# Fitting a helical minibinder to a Bacteroidales lysozyme

The site on this Bacteroidales lysozyme poses a problem of mixed chemistry: methionine, leucine, isoleucine and tyrosine side chains lie among arginines and acidic residues. A binder has to cover the nonpolar surface while leaving each nearby charge with either a partner or access to water. All structures and outcomes described here come from computational prediction, with no binding measured.

Target sequence: MKQKFLLLAMTLIFTMTVSAKERSPTIPSICDPEKYEIAVRIIKYYETLHRDSWPYVGFGHRVQPNEKFKVNISYRQADSLLRSDLNKLLHYFNGYGDKALILSVLSYNVGLKPLVGGKGKPESRLLQKIKRGENDIEAEYLGFCHWNGKKVDSIKRRRWMELRLLYQLE

Starting binder, 79 residues: MKTKEEKLKEDIKEHPGVYVHVLIGNPNGRLAKLAIKVFKKNPDLLEKFKKKMDEMEKGLDPEDKKELKKKRKKILENV

Predicted starting complex, target first:
């Protein structure tokens, strides 16, 4: 009984993993398809395909406790995983209109907590400005450029390109 | 004031790597169409961009190379 359940569970997990990785998630209707594809390419460019960076697989996906991945998943699997993660973030930011995509791309890289806050941490100035309907967000967006408490020029350049390509700031 | 074409020309010149990825991602999109206009007017920039594509192709896994080659052809055939 236990042996059969383990074999069935492992088979089901493998089947679900293969099926999910080989199907490309659809582009959410709330997002312009061209900008969505630009966002996907930006993430692929800056994250690169992780081959031996456990617990990170694909294009910077952090493996969760309930997930089963090999450290070196295929490009097709990594693409599907990236799109699935981006779509979850787009769903989370549903209601932010034309800013949902850039918030999702930012959160993909820095996580949700630095942006949305939580118990003990205030909501970011970026999100406060967006909630007020303000469009002058360049300074606040570029401020998401730290690693280990220090400003990193290469991260700031990533933020700048995200703004340029996804928000079309002049 | 700089035009959209002038801004894009400068962006591609300064950030060719990200633009290779972005343009191949949607070769028939509005941004790709504008880039094609820029490349037609700036053959030296196109050649530098091609060299960047070649450079990036060397560093890619086989599946990434295959995708890049297919999408690269779609951009270049319209220049």
């Amino acid at each position: 009984m236990k042996q059969k359940f383990l074999l069935l569970a492992m088979t089901l997990i493998f089947t679900m993993t293969v099926s999910a990785k080989e199907r490309s998630p659809t582009i959410p209707s709330i997002c312009d398809p061209e900008k969505y594809e630009i966002a996907v390419r930006i993430i692929k460019y800056y994250e690169t395909l992780h081959r031996d960076s456990w617990p990170y697989v694909g294009f910077g996906h952090r493996v969760q406790p309930n997930e089963k991945f090999k450290v070196n998943i295929s490009y097709r699997q990594a693409d599907s995983l990236l799109r699935s993660d981006l779509n979850k973030l787009l769903h989370y930011f549903n209601g932010y209109g034309d800013k949902a995509l850039i918030l999702s791309v930012l959160s993909y890289n820095v996580g949700l907590k630095p942006l949305v806050g939580g118990k003990g941490k205030p909501e970011s100035r970026l999100l406060q400005k967006i909630k007020r309907g303000e469009n002058d967000i360049e300074a606040e967006y570029l401020g998401f450029c730290h690693w280990n408490g220090k400003k990193v020029d290469s991260i700031k350049r990533r933020r700048w390109m995200e703004l340029r390509l996804l928000y079309q700031l002049e | 004031m700089k035009t959209k074409e002038e801004k894009l020309k400068e962006d591609i010149k300064e950030h060719p790597g990200v633009y290779v990825h972005v343009l191949i991602g949607n070769p028939n999109g509005r941004l790709a169409k504008l880039a094609i206009k820029v490349f037609k007017k700036n053959p030296d920039l196109l050649e530098k961009f091609k060299k960047k594509m070649d450079e990036m192709e060397k560093g890619l896994d086989p599946e990434d190379k295959k995708e890049l080659k297919k999408k690269r052809k779609k951009i270049l055939e319209n220049v």

The starting binder lays helix 2 across the target's Ile38, Tyr45, Tyr46, Met161 and Leu165. Binder residues Asp11 and Asp61 form salt bridges with the target's Arg164 and Arg51, respectively. Each mutant carries one swap in the binder and is compared with the baseline, the best design up to that point.

## N26R

Arginine in place of Asn26 is predicted to be neutral, so the baseline stays. This loop position goes from grazing the target's Glu34 to resting against it, and the binder shifts its placement. Although the charges are complementary, no salt bridge appears.

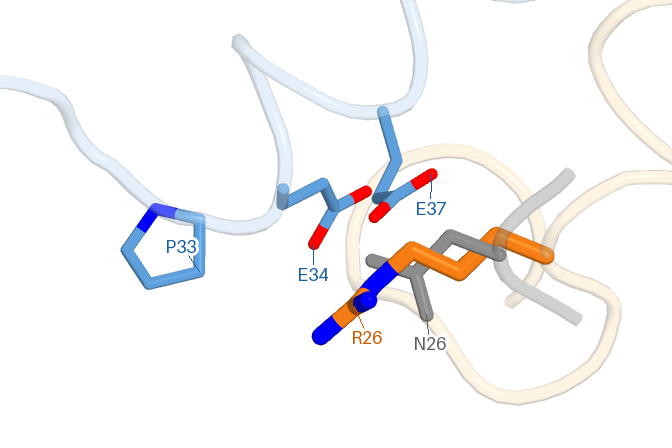
N26R beside target Pro33, Glu34 and Glu37, with the old side chain gray, the new one orange and target residues blue. Dashes in these pictures mark polar contacts in a single prediction; only those that persist from model to model count as bonds in the text.

## R30P

Computed binding drops sharply when Arg30 in helix 3 becomes proline. Both residues touch the target's Glu34, but only arginine makes a backbone hydrogen bond to it. Proline has no amide hydrogen to donate, which probably explains much of the loss.

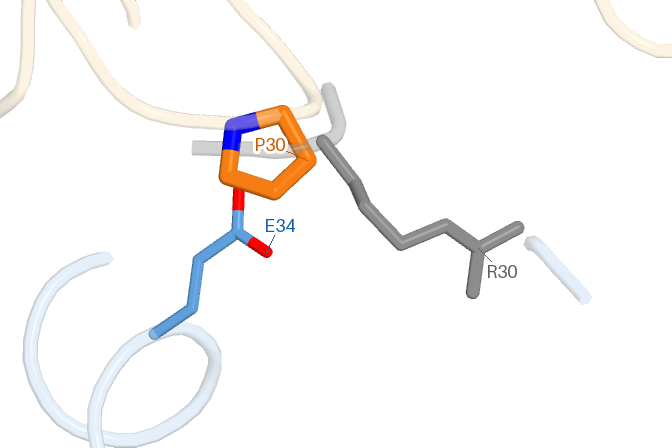
R30P with target Glu34.

## E47K

Reversing the charge of Glu47 in helix 4 makes the modelled interaction stronger, and E47K enters the baseline. Neither side chain keeps in contact with the target, so the contacts do not explain the gain. An effect on the binder's own fold or overall charge is possible.

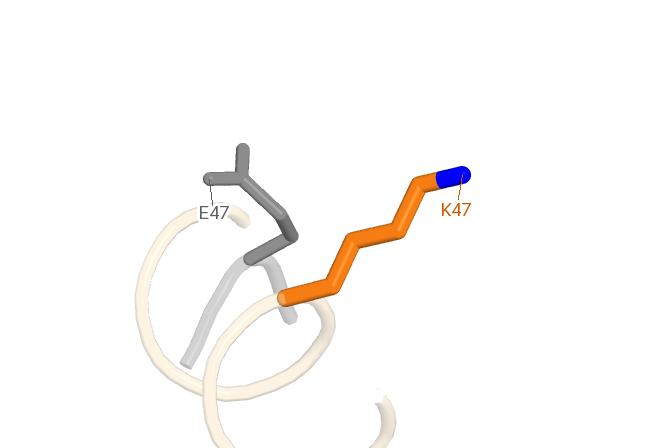
E47K, with no target residue near enough to draw.

## Y19E

Replacing Tyr19 in helix 2 with glutamate is predicted to be severely damaging. The ring covers the target's Met161 and Leu165, whereas glutamate engages neither. The binder also shifts, its His15 leaving target Met161 and its Val18 leaving target Tyr45. A carboxylate is costly to strip of water and probably suits this nonpolar patch poorly.

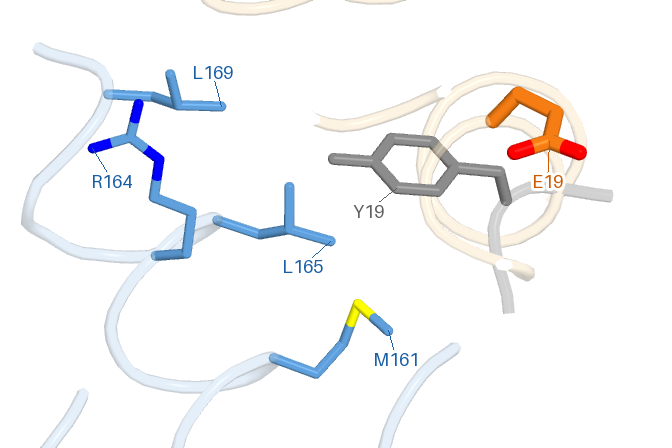
Y19E among target Met161, Arg164, Leu165 and Leu169.

## D64A

Trimming Asp64 in helix 5 to alanine leaves predicted affinity about level, and the baseline stands. The swap removes a salt bridge to target Arg41 and a hydrogen bond to target Tyr75. These polar links seem to add little, perhaps because water competes for them.

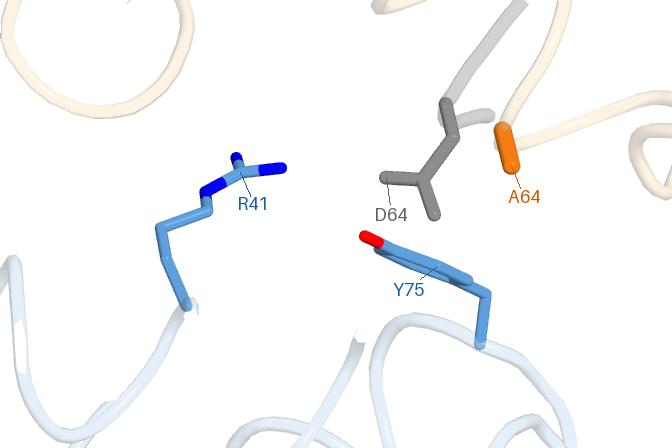
D64A beside target Arg41 and Tyr75.

## I24W

Tryptophan at Ile24 in helix 2 is predicted to be tolerated, but is not kept. Isoleucine only brushes the target's Arg41, and the larger ring finds no lasting partner. The binder's His21 gains hydrogen bonding to that arginine, without evident benefit.

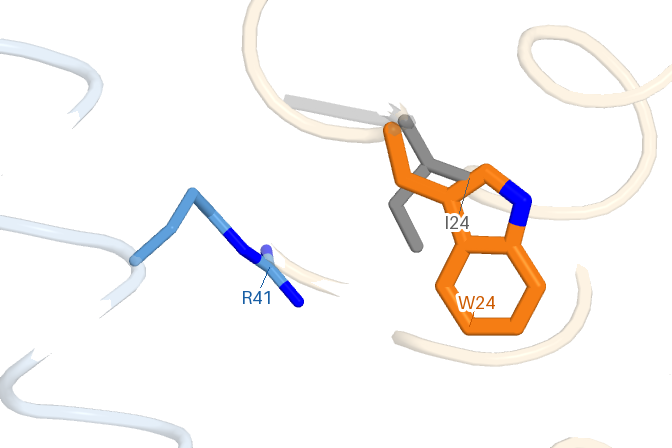
I24W near target Arg41.

## R30V

With valine replacing Arg30, predicted affinity is lower. The backbone hydrogen bond to target Glu34 survives, but packing against that residue disappears, along with the salt bridges that arginine makes to target Asp32 and Glu34 in this baseline. The backbone bond alone seems insufficient, and valine is probably too short to offer anything in exchange.

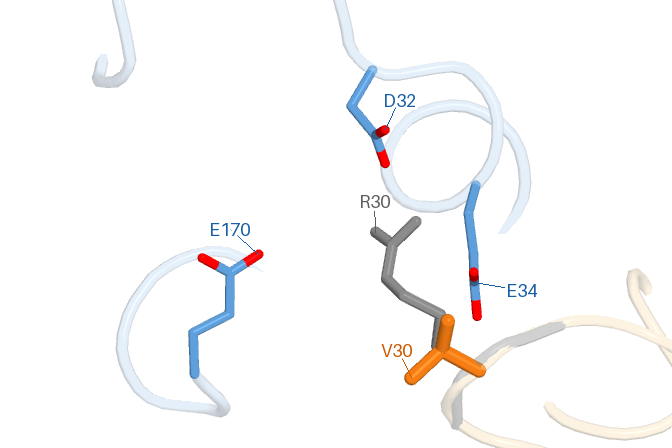
R30V with target Asp32, Glu34 and Glu170.

## K4I

Computed binding hardly moves when Lys4 in helix 1 becomes isoleucine, so lysine stays. Lysine lies against the target's Glu170, while isoleucine just skims that residue and its neighbor Leu169. A positive charge appears dispensable here.

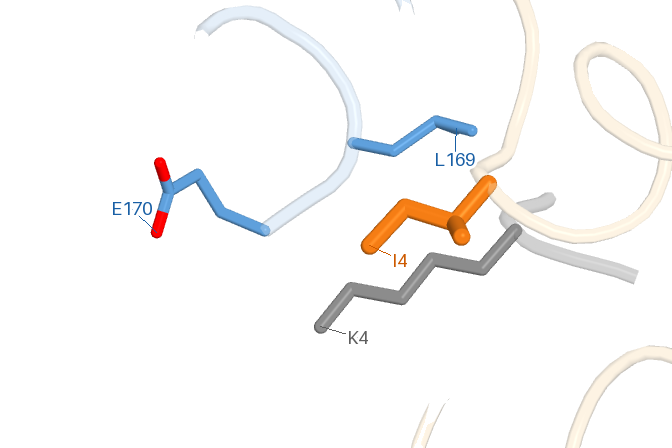
K4I beside target Leu169 and Glu170.

## K4G

Glycine at the same position makes the modelled interaction weaker. Contact with target Glu170 vanishes, although the binder's Leu31 picks up target Leu169. Since isoleucine manages with little contact, the likelier cause is glycine's flexibility, which tends to destabilize helices.

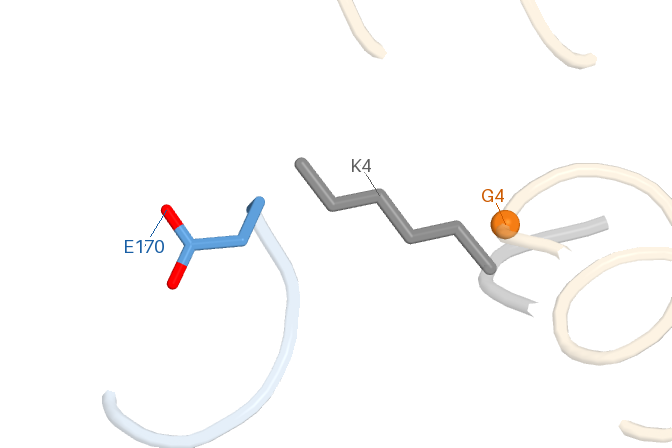
K4G near target Glu170.

## Y19I

Swapping Tyr19 for isoleucine is predicted to be beneficial, and Y19I joins E47K in the baseline. Isoleucine keeps target Leu165 but gives up target Met161. Around it, the binder's Asp11, His15 and Val18 gain contact with the target's Met161, Arg157 and Tyr46, respectively. A compact nonpolar side chain may let its neighbors settle closer while avoiding the cost of burying a charge.

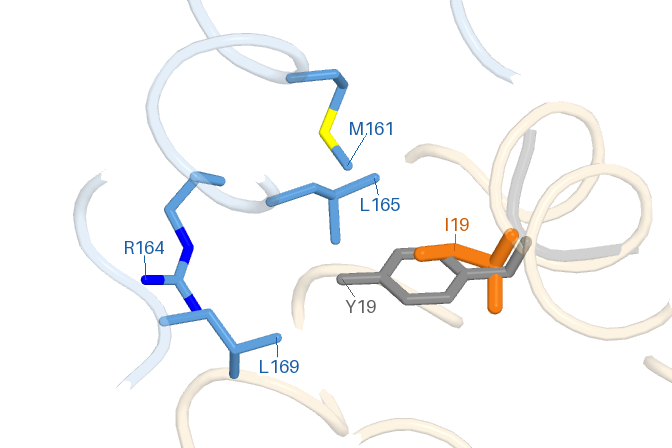
Y19I among target Met161, Arg164, Leu165 and Leu169.

## N26L

Leucine in place of Asn26 brings no appreciable change in predicted affinity and is set aside. The loop trades contact with target Glu34 for target Glu37 and Ile38. Elsewhere, binder Glu10 gains a salt bridge to target Arg164 while binder Asp64 loses one to target Arg41, so the changes may cancel.

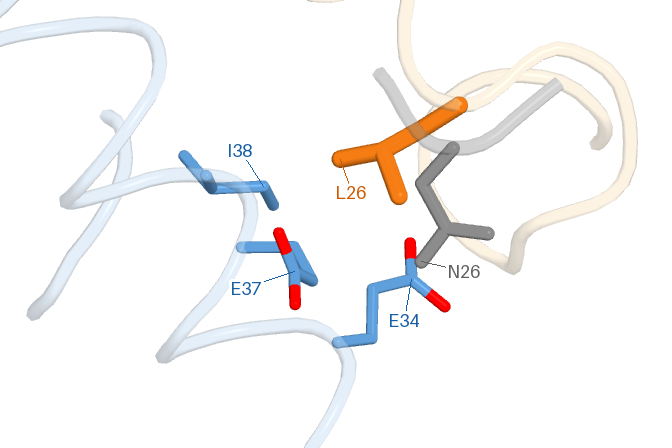
N26L with target Glu34, Glu37 and Ile38.

## R30Y

Changing Arg30 to tyrosine is predicted to be neutral, and arginine remains. The salt bridges go, but the backbone bond to target Glu34 holds. Tyrosine lies against the target's Glu34, Ile38, Leu169 and Glu170 and hydrogen-bonds to the backbone of target Leu165. This broad contact plausibly compensates in a way that valine cannot.

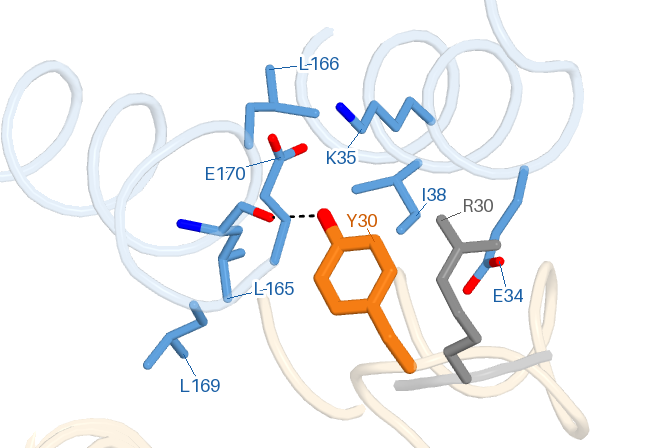
R30Y amid target Glu34, Ile38, Leu165, Leu169 and Glu170.

## K4R

The modelled interaction is about as strong with arginine as with Lys4, leaving the baseline unchanged. Contact with target Glu170 gives way to a hydrogen bond to the backbone of target Leu169. Like lysine and isoleucine, arginine suits a helix better than glycine does, which may be what counts here.

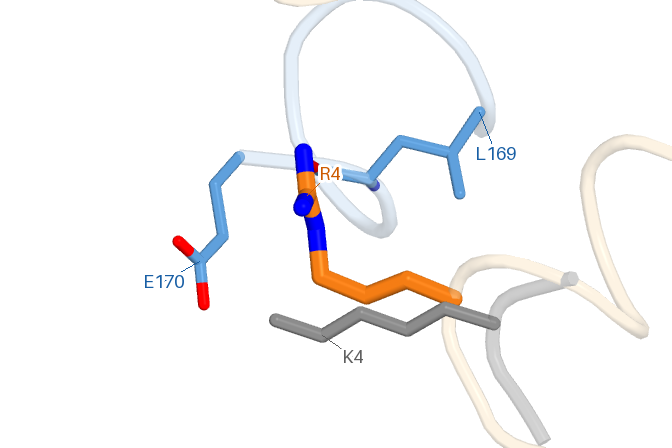
K4R beside target Leu169 and Glu170.

## P27V

Valine at the loop residue Pro27 leaves computed binding much the same and is not adopted. Neither residue settles against the target, and the loop apparently does not depend on proline's rigid ring.

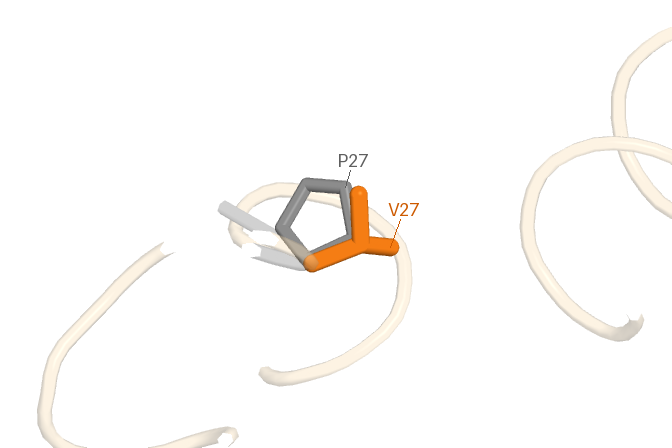
P27V, with no target residue within drawing range.

## L31F

Enlarging Leu31 in helix 3 to phenylalanine is predicted to be tolerated without gain, so leucine stays. The backbone hydrogen bond to target Glu34 and the contact with target Ile38 persist, while target Leu165 replaces Leu169 as a partner. Either hydrophobic shape seems to serve.

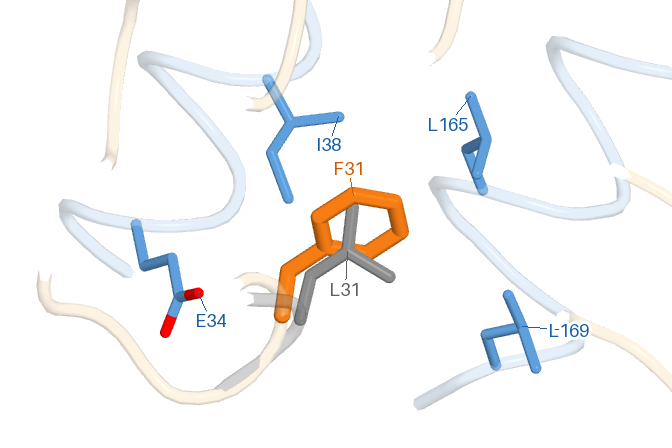
L31F among target Glu34, Ile38, Leu165 and Leu169.

## D64P

Predicted affinity holds steady when Asp64 becomes proline, and so does the baseline. This position's links to target Arg41 and Tyr75 all disappear. Together with the alanine mutant, this suggests that a well-formed salt bridge can be dispensable.

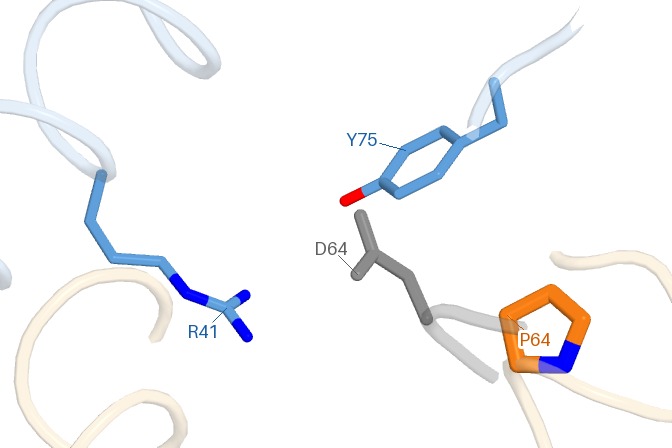
D64P beside target Arg41 and Tyr75.

## H15F

Phenylalanine in place of the loop residue His15 is predicted to be neutral and is not carried forward. Both rings touch the target's Arg157 and Met161, and phenylalanine also reaches target Trp160. Binder Glu14 gains a salt bridge to target Arg157, but contacts lost at binder positions 24, 26 and 61 may offset these additions.

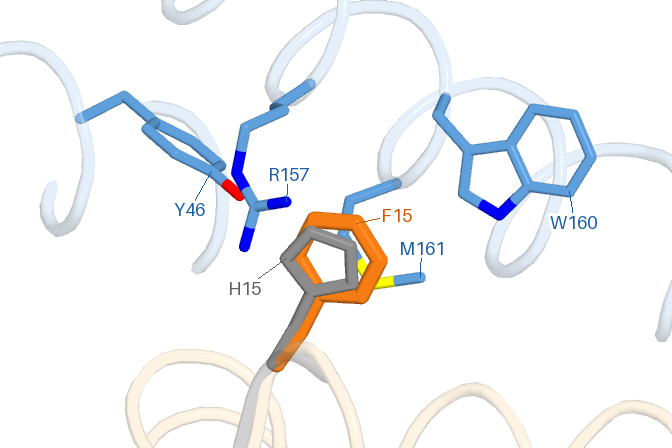
H15F with target Tyr46, Arg157, Trp160 and Met161, the old binder overlaid on the new pose.

## E67L

Computed binding goes up when Glu67 in helix 5 becomes leucine, and the swap is kept. Glutamate has no lasting target partner, and leucine only grazes target Arg41. Meanwhile the binder's Leu8, His21 and Asp61 gain contact with the target's Leu169, Arg41 and Leu49, respectively. With so little direct contact, the benefit may come from a steadier helix or better overall seating.

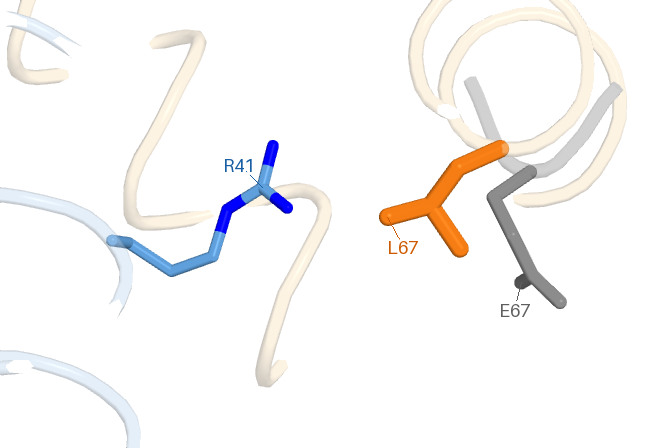
E67L near target Arg41.

## Y19I+E47K+E67L

The best design of the series combines Y19I+E47K+E67L. Its predicted affinity is much higher than that of the starting binder, and its interface is modelled with confidence.

Final sequence: MKTKEEKLKEDIKEHPGVIVHVLIGNPNGRLAKLAIKVFKKNPDLLKKFKKKMDEMEKGLDPEDKKLLKKKRKKILENV

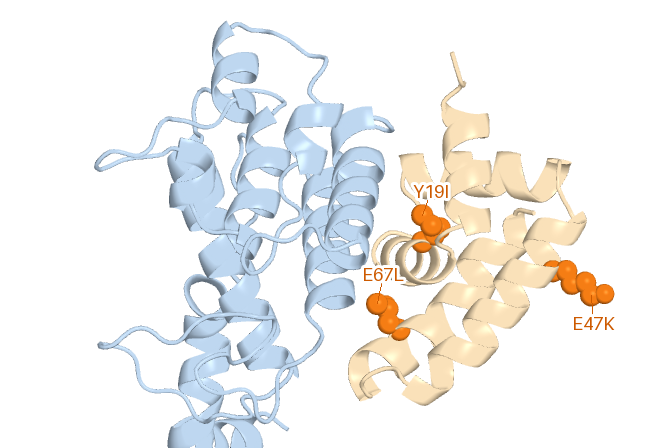
The final complex, with the target pale blue, the binder pale orange and the Y19I+E47K+E67L side chains as orange spheres.

## What this target wants from a binder

The predictions favor a largely nonpolar face on helix 2. Binder residues Val18, Ile19 and Val22 cover the target's Ile38, Tyr45, Tyr46, Met161 and Leu165, while binder His21 hydrogen-bonds to target Arg41. Of these positions only 19 is varied, and compact, hydrophobic isoleucine fares best there.

At binder position 30, the models favor a backbone able to bond to target Glu34, plus a long or broad side chain such as arginine or tyrosine. Binder Asp11 and Asp61 retain their salt bridges to target Arg164 and Arg51, though their importance is untested. Lys47 and Leu67 in the binder are favored despite little or no direct contact, while positions 15, 24, 26, 27, 31 and 64 accept the swaps tried without predicted gain.

The binder residues that the predictions advise avoiding are glutamate at position 19 and proline at 30, and to a lesser degree valine at 30 and glycine at 4.